# Nanobody recognition of an Apple domain-containing protein from *Friedmanniomyces endolithicus*

Target sequence (possibly one domain of the full protein): MSPATATTTGGLLLNYTAAVPTSVSTVALDCPDQDQKIYTTGHNQTFVLSCYRGLQGGDFATIVAYSYADCIEACSSYNSWTGNKTGCSGIQFTNTMGATYKDYQGNCWMKNLGYSGKHGEEGGIAATLGLNSMV

Starting nanobody sequence: QVQLVESGGGLVQAGGSLRLSCAASGFTSDIASMWWYRQAPGKEREWVAAIGVRDGDTWYADSVKGRFTISRDNAKNTVYLQMNSLKPEDTAVYYCNVLEVLSSDRAKYYWGQGTQVTVSA

Folding the sequences together gives this model.
Amino acid sequence: MSPATATTTGGLLLNYTAAVPTSVSTVALDCPDQDQKIYTTGHNQTFVLSCYRGLQGGDFATIVAYSYADCIEACSSYNSWTGNKTGCSGIQFTNTMGATYKDYQGNCWMKNLGYSGKHGEEGGIAATLGLNSMV
Amino acid sequence: QVQLVESGGGLVQAGGSLRLSCAASGFTSDIASMWWYRQAPGKEREWVAAIGVRDGDTWYADSVKGRFTISRDNAKNTVYLQMNSLKPEDTAVYYCNVLEVLSSDRAKYYWGQGTQVTVSA
């Protein structure tokens, strides 16, 4: 893939093509060490990590994330932006970036409280919102 | 050892009411939240209701909103699900789920064994 070449006209980038993540085969998952750990976001929300798990249902958005931490931060930022502390109540992240991007155009699924449970997910990590402050 | 004991299930006619209980014991750390899920035969388990232990905030699935009420005994780690205006589609095994905060950086979910609710037409 050729590098993107950009010029500006009136503040707009022209001929810009963002690099797609197809050249990244996998990203770090840090499992099994992250299993049962608490992740605290920049918005002071706490999520419980579950290694090698996904969340069934509840999808409302899919994005590209280069780490599970960024996936969780996106979920928390959604809550902060919308003013709905439980609007995004979980995420499912897969570390197979290139393959997953080709198939689904994203590797980070954001979930509302409608997710029905956890399932096995090789190469995945789930994070679920700890309701009511965990301290 | 941690125990979650659901009770209060049974057979009831449509339009009737049941009250489920989930008694949580054996936890040595704080419980952050308590949840009800249900699973009908041949279907995926689905979330029903949740309550935050510290602040008492409640959340409900759309399918039960206005009919079911989750509550907690402030003195004990017991959560209740009051189910009114029951319908045949509410027939399921109901599960209690609890989030325990184990330390400043670890937490764990626990599941009960479930209690059967059967709503006849």

Residues are numbered sequentially along each chain, not by an antibody scheme. All structures and outcomes here are computed, not measured: a shift in binding means that a structure prediction model rates the variant's interface differently.

## The target site

The modelled site on the target combines strand residues, among them Q36, K37, I38, V48 and T128, with loop residues at L113–Y115 and G130–M134. It offers greasy side chains, exposed backbone and a few polar groups.

In the starting design, the binder's W35, W47 and W59 cover L113, T86 and L131. Its CDR3 runs beside the target strands: the backbones of D105 and A107 hydrogen-bond to those of I38 and Q36, while L99, V101 and Y109 supply side-chain contacts.

## CDR3 near V48, T128 and M134

The first variant carries one change, V101E, in CDR3. Predicted affinity for the V101E variant goes down. V101 rests against the target's M134 in the working design, and with glutamate the model finds no reliable placement. A likely reason is that a charged side chain suits greasy M134 poorly. V101 stays.

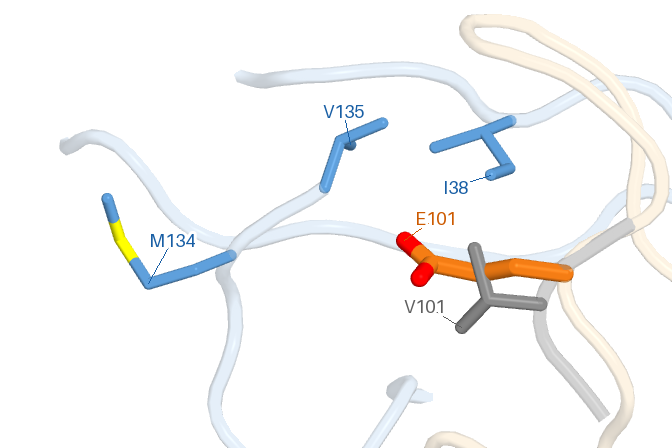
V101E in close-up, with the old side chain gray, the new one orange and the target's I38, M134 and V135 blue. Each close-up shows one of several predicted models, with close polar atoms joined by dashes; the text goes by what most predictions agree on, which may be fewer bonds.

The next variant joins S103N + Y109H, both in CDR3. Here's the takeaway for S103N + Y109H: binding is predicted to deteriorate. S103 only grazes I38, whereas Y109 lies against V48 and hydrogen-bonds to T128. Histidine is a smaller, more polar ring, which may fit V48 less well, but the pair cannot be separated. Neither change is kept.

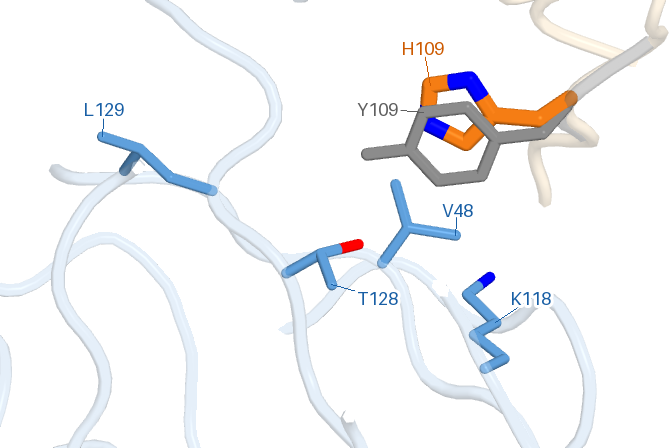
Y109H in close-up, with the target's V48, K118, T128 and L129.

L99H + Y109Q alters two CDR3 contact residues together. In this variant, recognition of the target is predicted to be much poorer. L99 sits against V48, G130 and M134, and Y109 against V48 and T128. Both replacements are more polar, so a loss of greasy contact is plausible, with the blame unassigned. The working design is unchanged.

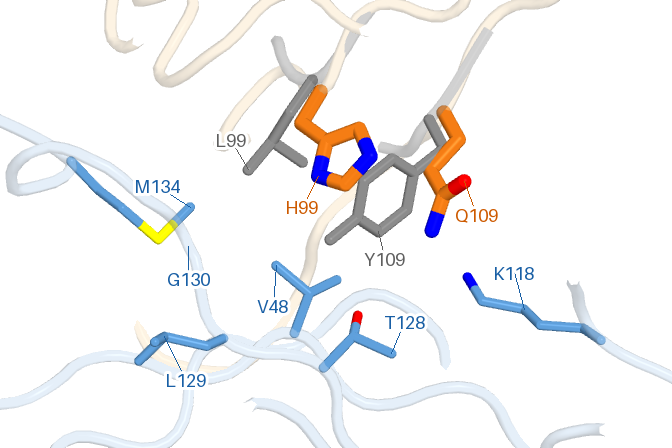
L99H and Y109Q, laid onto the earlier design's pose, near the target's V48, K118, T128, L129, G130 and M134.

## CDR2 near N132

D55N + D57T removes two acidic side chains from CDR2. Predicted affinity for the variant goes down. D55 makes only slight contact with the target's N132, and D57 has no steady partner. These contacts do not explain the loss, and both aspartates remain.

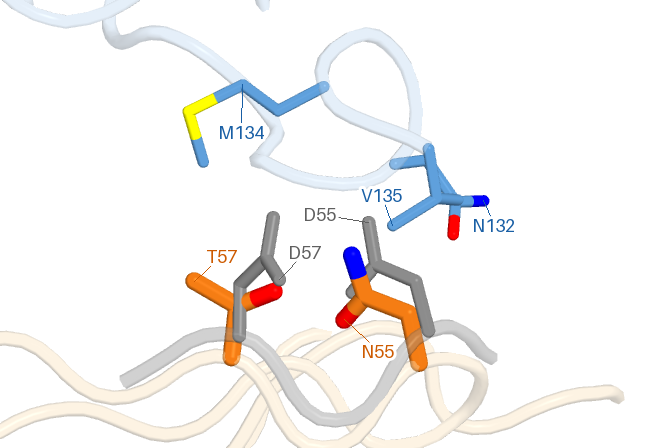
D55N and D57T in close-up, with the target's N132, M134 and V135.

R54L, also in CDR2, exchanges a long charged side chain for a shorter greasy one. Here's the takeaway for R54L: binding is predicted to deteriorate badly. R54 merely brushes N132 in the working design, too little contact to account for so large a drop. R54 is retained.

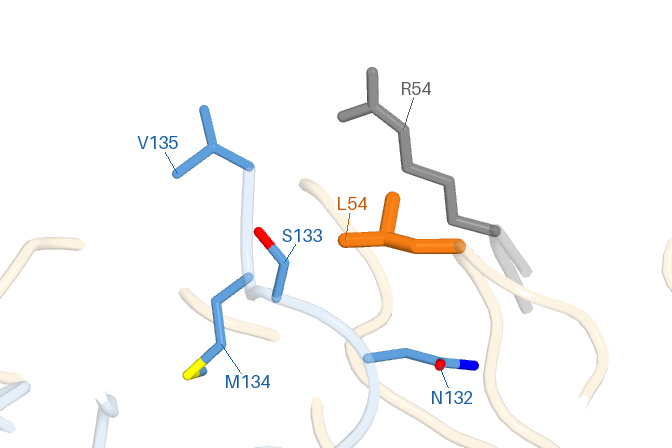
R54L, laid onto the earlier design's pose, near the target's N132, S133, M134 and V135.

I51L + L102I makes one subtle swap in CDR2 and another in CDR3. In this variant, recognition of the target is predicted to be better. Residue 51 has no steady target contact before or after, and residue 102 touches Q36 only lightly in both forms. What appears instead is a pair of hydrogen bonds to N132 from the backbones of A32 and R54. A small shift in the binder's placement could explain them, though neither swap can be credited alone. Both changes enter the working design.

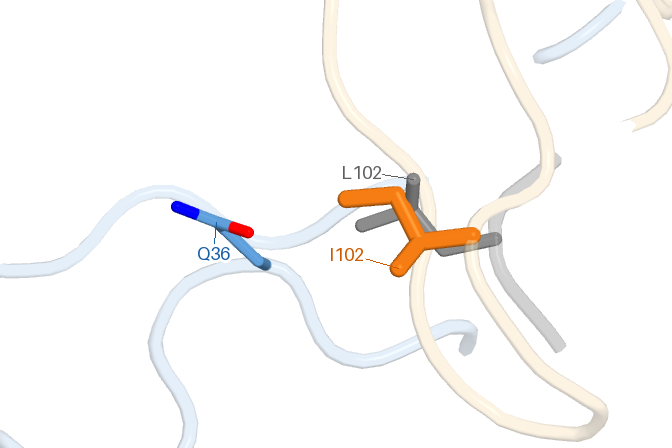
L102I in close-up, with the target's Q36.

V53H places a larger, more polar side chain in CDR2. Predicted affinity for the V53H variant goes down. V53 has only a light contact with N132, and the model cannot place the histidine version dependably. The added bulk may be hard to accommodate, but the contacts offer little proof. V53 stays.

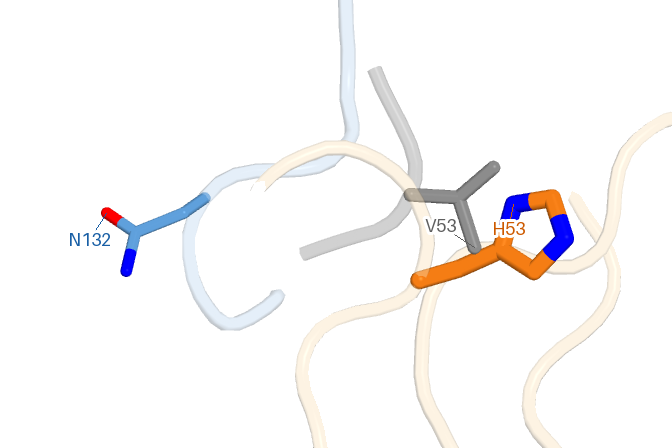
V53H in close-up, with the target's N132.

## The CDR3 strand and the G130 loop

D105Y + A107Y puts two large aromatic side chains into the stretch of CDR3 that pairs with the target. Here's the takeaway for D105Y + A107Y: binding is predicted to deteriorate badly. The backbones of D105 and A107 bond to those of I38 and Q36, and A107's small side chain also nestles against I38 and V48. Tyrosine is far bulkier than alanine, so crowding is a reasonable inference, though the pair hides which change matters more. Both are dropped.

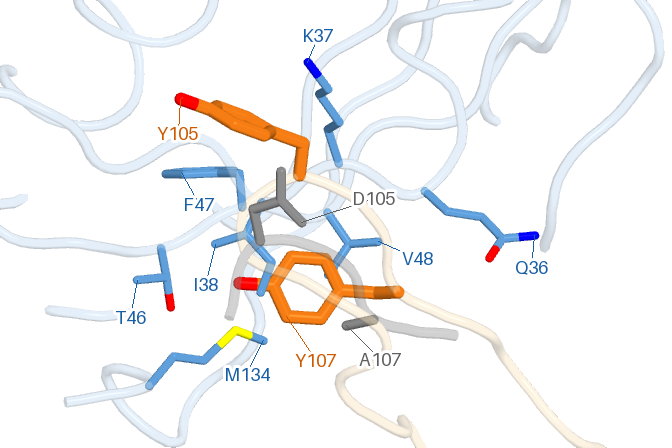
D105Y and A107Y, laid onto the earlier design's pose, near the target's Q36, K37, I38, T46, F47, V48 and M134.

S33T + I102H spans CDR1 and CDR3. In this variant, recognition of the target is predicted to be much poorer. The side chain of S33 hydrogen-bonds to the backbone of G130 and touches L131, while I102 has slight contact with Q36. Threonine keeps the hydroxyl but adds bulk, and histidine is more polar than isoleucine; either could disturb the fit. The working design keeps S33 and I102.

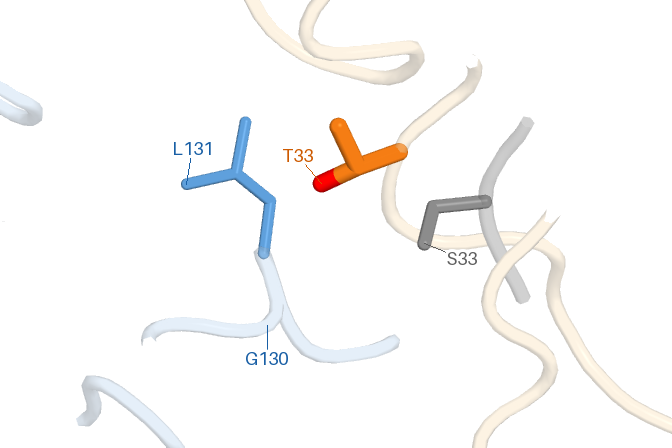
S33T in close-up, with the target's G130 and L131.

## Positions 52, 99, 104 and 109

G52R + Y109H pairs a CDR2 change with one in CDR3. Predicted affinity for the variant goes down sharply. G52 lies close to L131 and N132 with little contact, and Y109 still touches V48 and bonds to T128. Arginine brings bulk and charge where glycine has no side chain, while histidine alters the tyrosine contact. The two effects cannot be told apart, and neither change is carried forward.

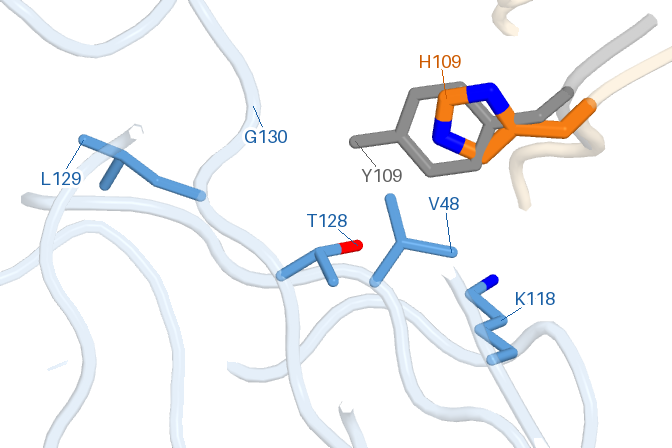
Y109H in close-up, with the target's V48, K118, T128, L129 and G130.

L99H + S104N changes two CDR3 residues. Here's the takeaway for L99H + S104N: binding is predicted to deteriorate badly. L99 rests on V48 and G130, whereas S104 only skims I38. Replacing greasy leucine with polar histidine probably weakens the V48 contact, although S104N may contribute. Both original residues stay.

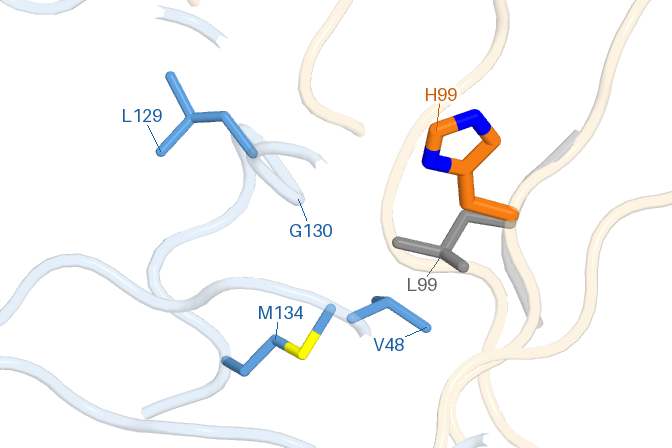
L99H, laid onto the earlier design's pose, near the target's V48, L129, G130 and M134.

Y109T tests position 109 by itself. In the Y109T variant, recognition of the target is predicted to be much poorer. Tyrosine offers a broad ring against V48 and a hydrogen bond to T128. Threonine retains a hydroxyl but has no ring and is much shorter, so it probably cannot replace both contacts. Y109 remains.

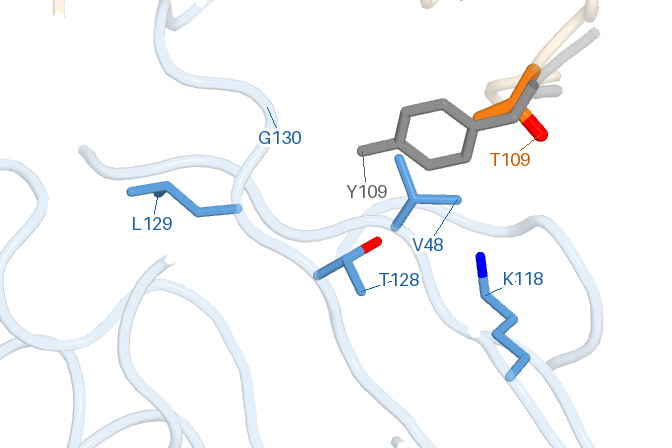
Y109T in close-up, with the target's V48, K118, T128, L129 and G130.

## Around G130, L131 and N132

A32G + S33T alters neighboring CDR1 residues. Predicted affinity for the variant goes down sharply. A32 bonds to N132 through its backbone, and S33 bonds to the backbone of G130 through its side chain. Glycine could still offer a backbone bond but is more flexible, and threonine is bulkier than serine. Either might upset this stretch. The working design does not change.

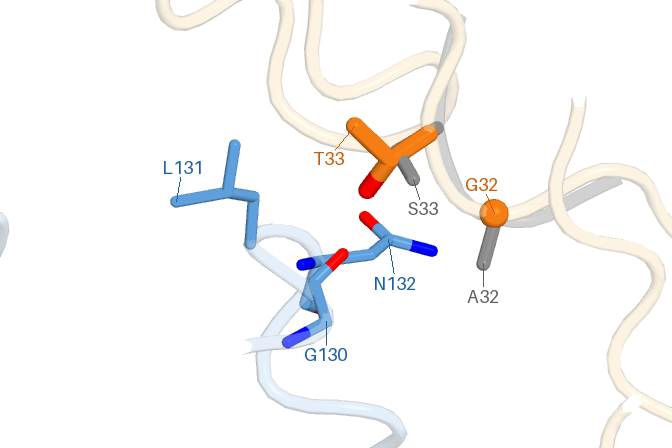
A32G and S33T, laid onto the earlier design's pose, near the target's G130, L131 and N132.

G52F + Y109F introduces phenylalanine in both CDR2 and CDR3. Here's the takeaway for G52F + Y109F: binding is predicted to deteriorate badly. F109 keeps a ring for V48 but lacks the hydroxyl that could bond to T128, while F52 adds bulk beside L131 and N132. Both are plausible faults, and the variant cannot rank them. G52 and Y109 are retained.

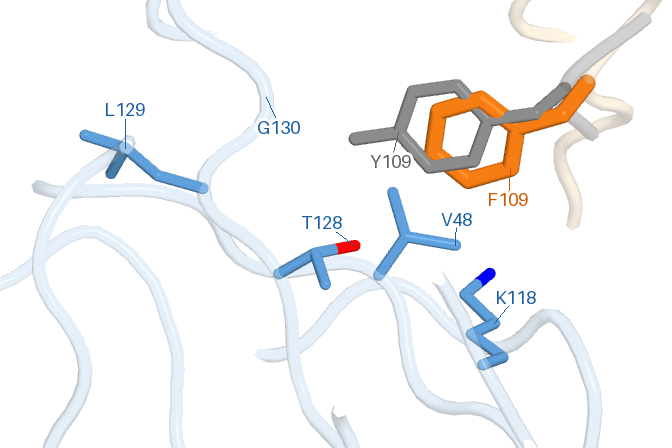
Y109F, laid onto the earlier design's pose, near the target's V48, K118, T128, L129 and G130.

A32W + D55H combines a CDR1 change with one in CDR2. In this variant, recognition of the target is predicted to be better. The backbone bonds from A32 and R54 to N132 disappear, but W32 now covers I38, T46, G130 and N132, and H55 lightly touches S133. The large aromatic surface of tryptophan is a likely contributor, although D55H arrives with it. Both changes join the working design.

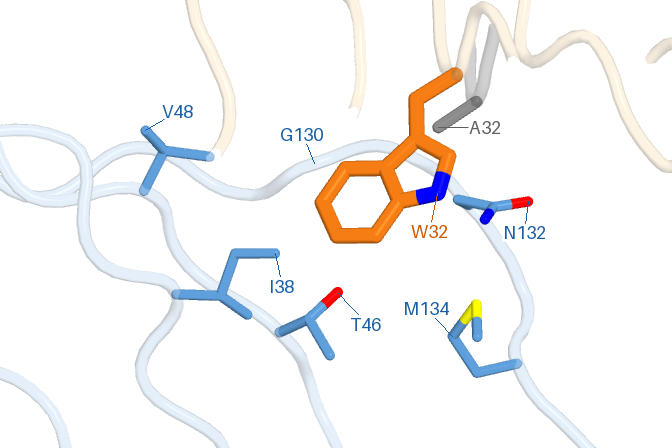
A32W in close-up, with the target's I38, T46, V48, G130, N132 and M134.

W32M + R106S changes CDR1 and CDR3 together. Predicted affinity for the variant goes down sharply. Methionine is greasy but lacks tryptophan's broad ring system. R106 reaches the backbones of D33 and D35 with its side chain and lies along Q36 and K37; serine is probably too short to do the same. The shares of the loss are unknown, and W32 and R106 stay.

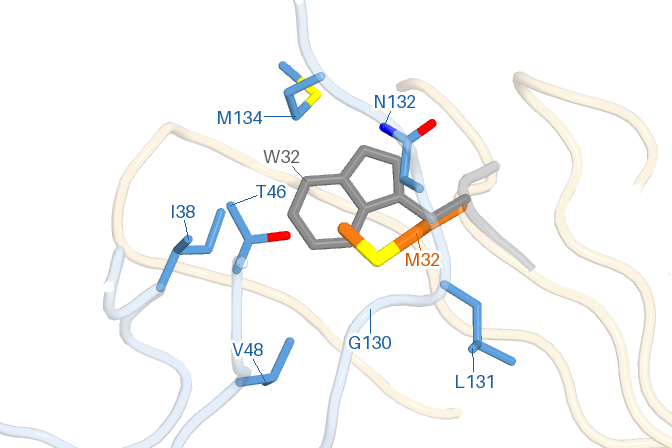
W32M, laid onto the earlier design's pose, near the target's I38, T46, V48, G130, L131, N132 and M134.

## CDR2 at positions 57 and 51

D57Y replaces an acidic CDR2 residue with an aromatic one. Here's the takeaway for D57Y: binding is predicted to improve. D57 has no steady target contact, whereas Y57 settles against M134. An aromatic ring is a more natural partner for this greasy side chain than a charged group. D57Y is kept.

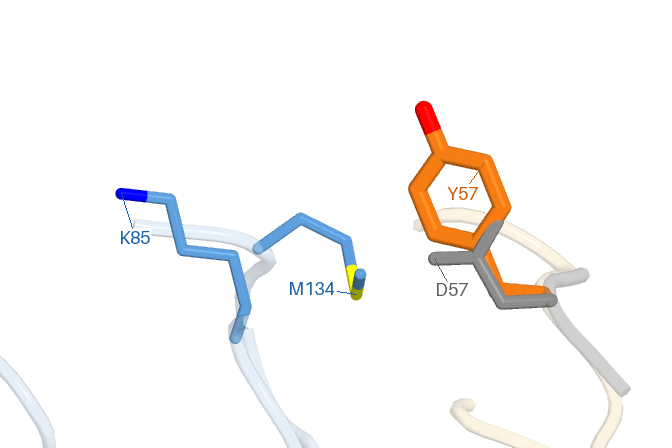
D57Y in close-up, with the target's K85 and M134.

L51I reverses the earlier change at position 51. In the L51I variant, recognition of the target is predicted to be intact, at about the same level. Neither leucine nor isoleucine has a steady target contact here, which fits the flat result. The working design keeps L51.

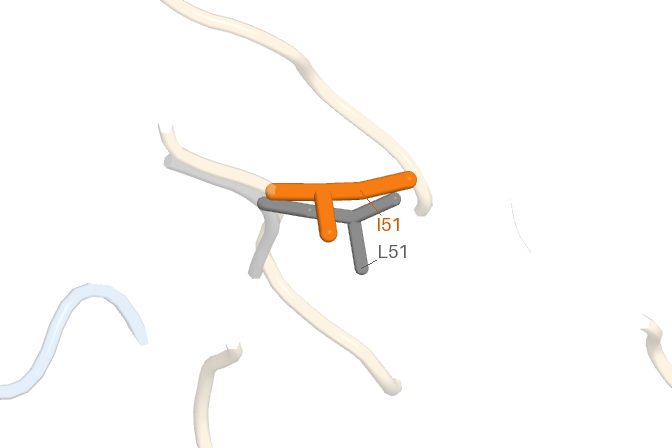
L51I in close-up, with no target residue close enough to be drawn.

## The final interface

The best design overall carries A32W, I51L, D55H, D57Y and L102I, and its predicted binding is far better than the starting design's.

Final nanobody sequence: QVQLVESGGGLVQAGGSLRLSCAASGFTSDIWSMWWYRQAPGKEREWVAALGVRHGYTWYADSVKGRFTISRDNAKNTVYLQMNSLKPEDTAVYYCNVLEVISSDRAKYYWGQGTQVTVSA

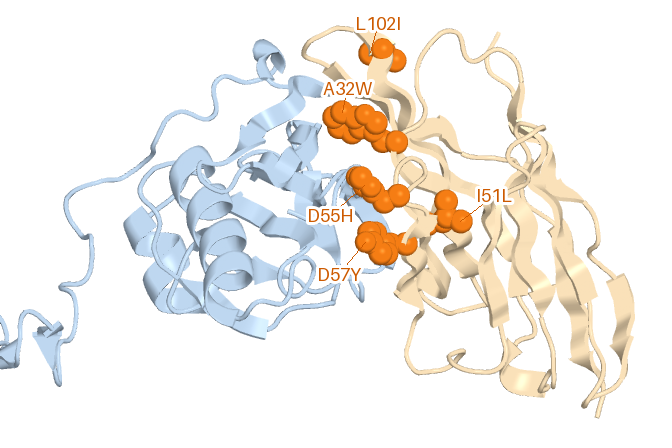
The whole final complex, with the target pale blue, the binder pale orange and the side chains that differ from the start shown as orange spheres.

## What this target wants from a binder

The predictions favor broad aromatic cover over the target's greasy patches. W35, W47 and W59 serve L113, L131 and nearby residues. Tryptophan at 32 suits the surface around I38, T46 and G130, though its gain came alongside D55H. Tyrosine at 57 has the clearest support, since D57Y improved the prediction alone.

In CDR3, position 109 favors tyrosine, with both ring and hydroxyl: threonine fails alone, while histidine, glutamine and phenylalanine fail only in combinations. Leucine at 99 looks valuable beside V48, though histidine there was always tested with another change. Glutamate at 101 is best avoided. Near the paired backbones, a small residue at 107 and a long, polar arginine at 106 appear suitable, again with doubt from paired changes.

Serine at 33 and glycine at 52 seem worth preserving, since every variant altering them loses, though never in isolation. V53 and R54 also merit caution: their single changes fail despite slight contacts. Position 51, by contrast, accepts leucine or isoleucine equally in the late design. Overall, the predictions favor adding aromatic surface where it meets greasy target residues, while leaving the closely fitted CDR3 strand undisturbed.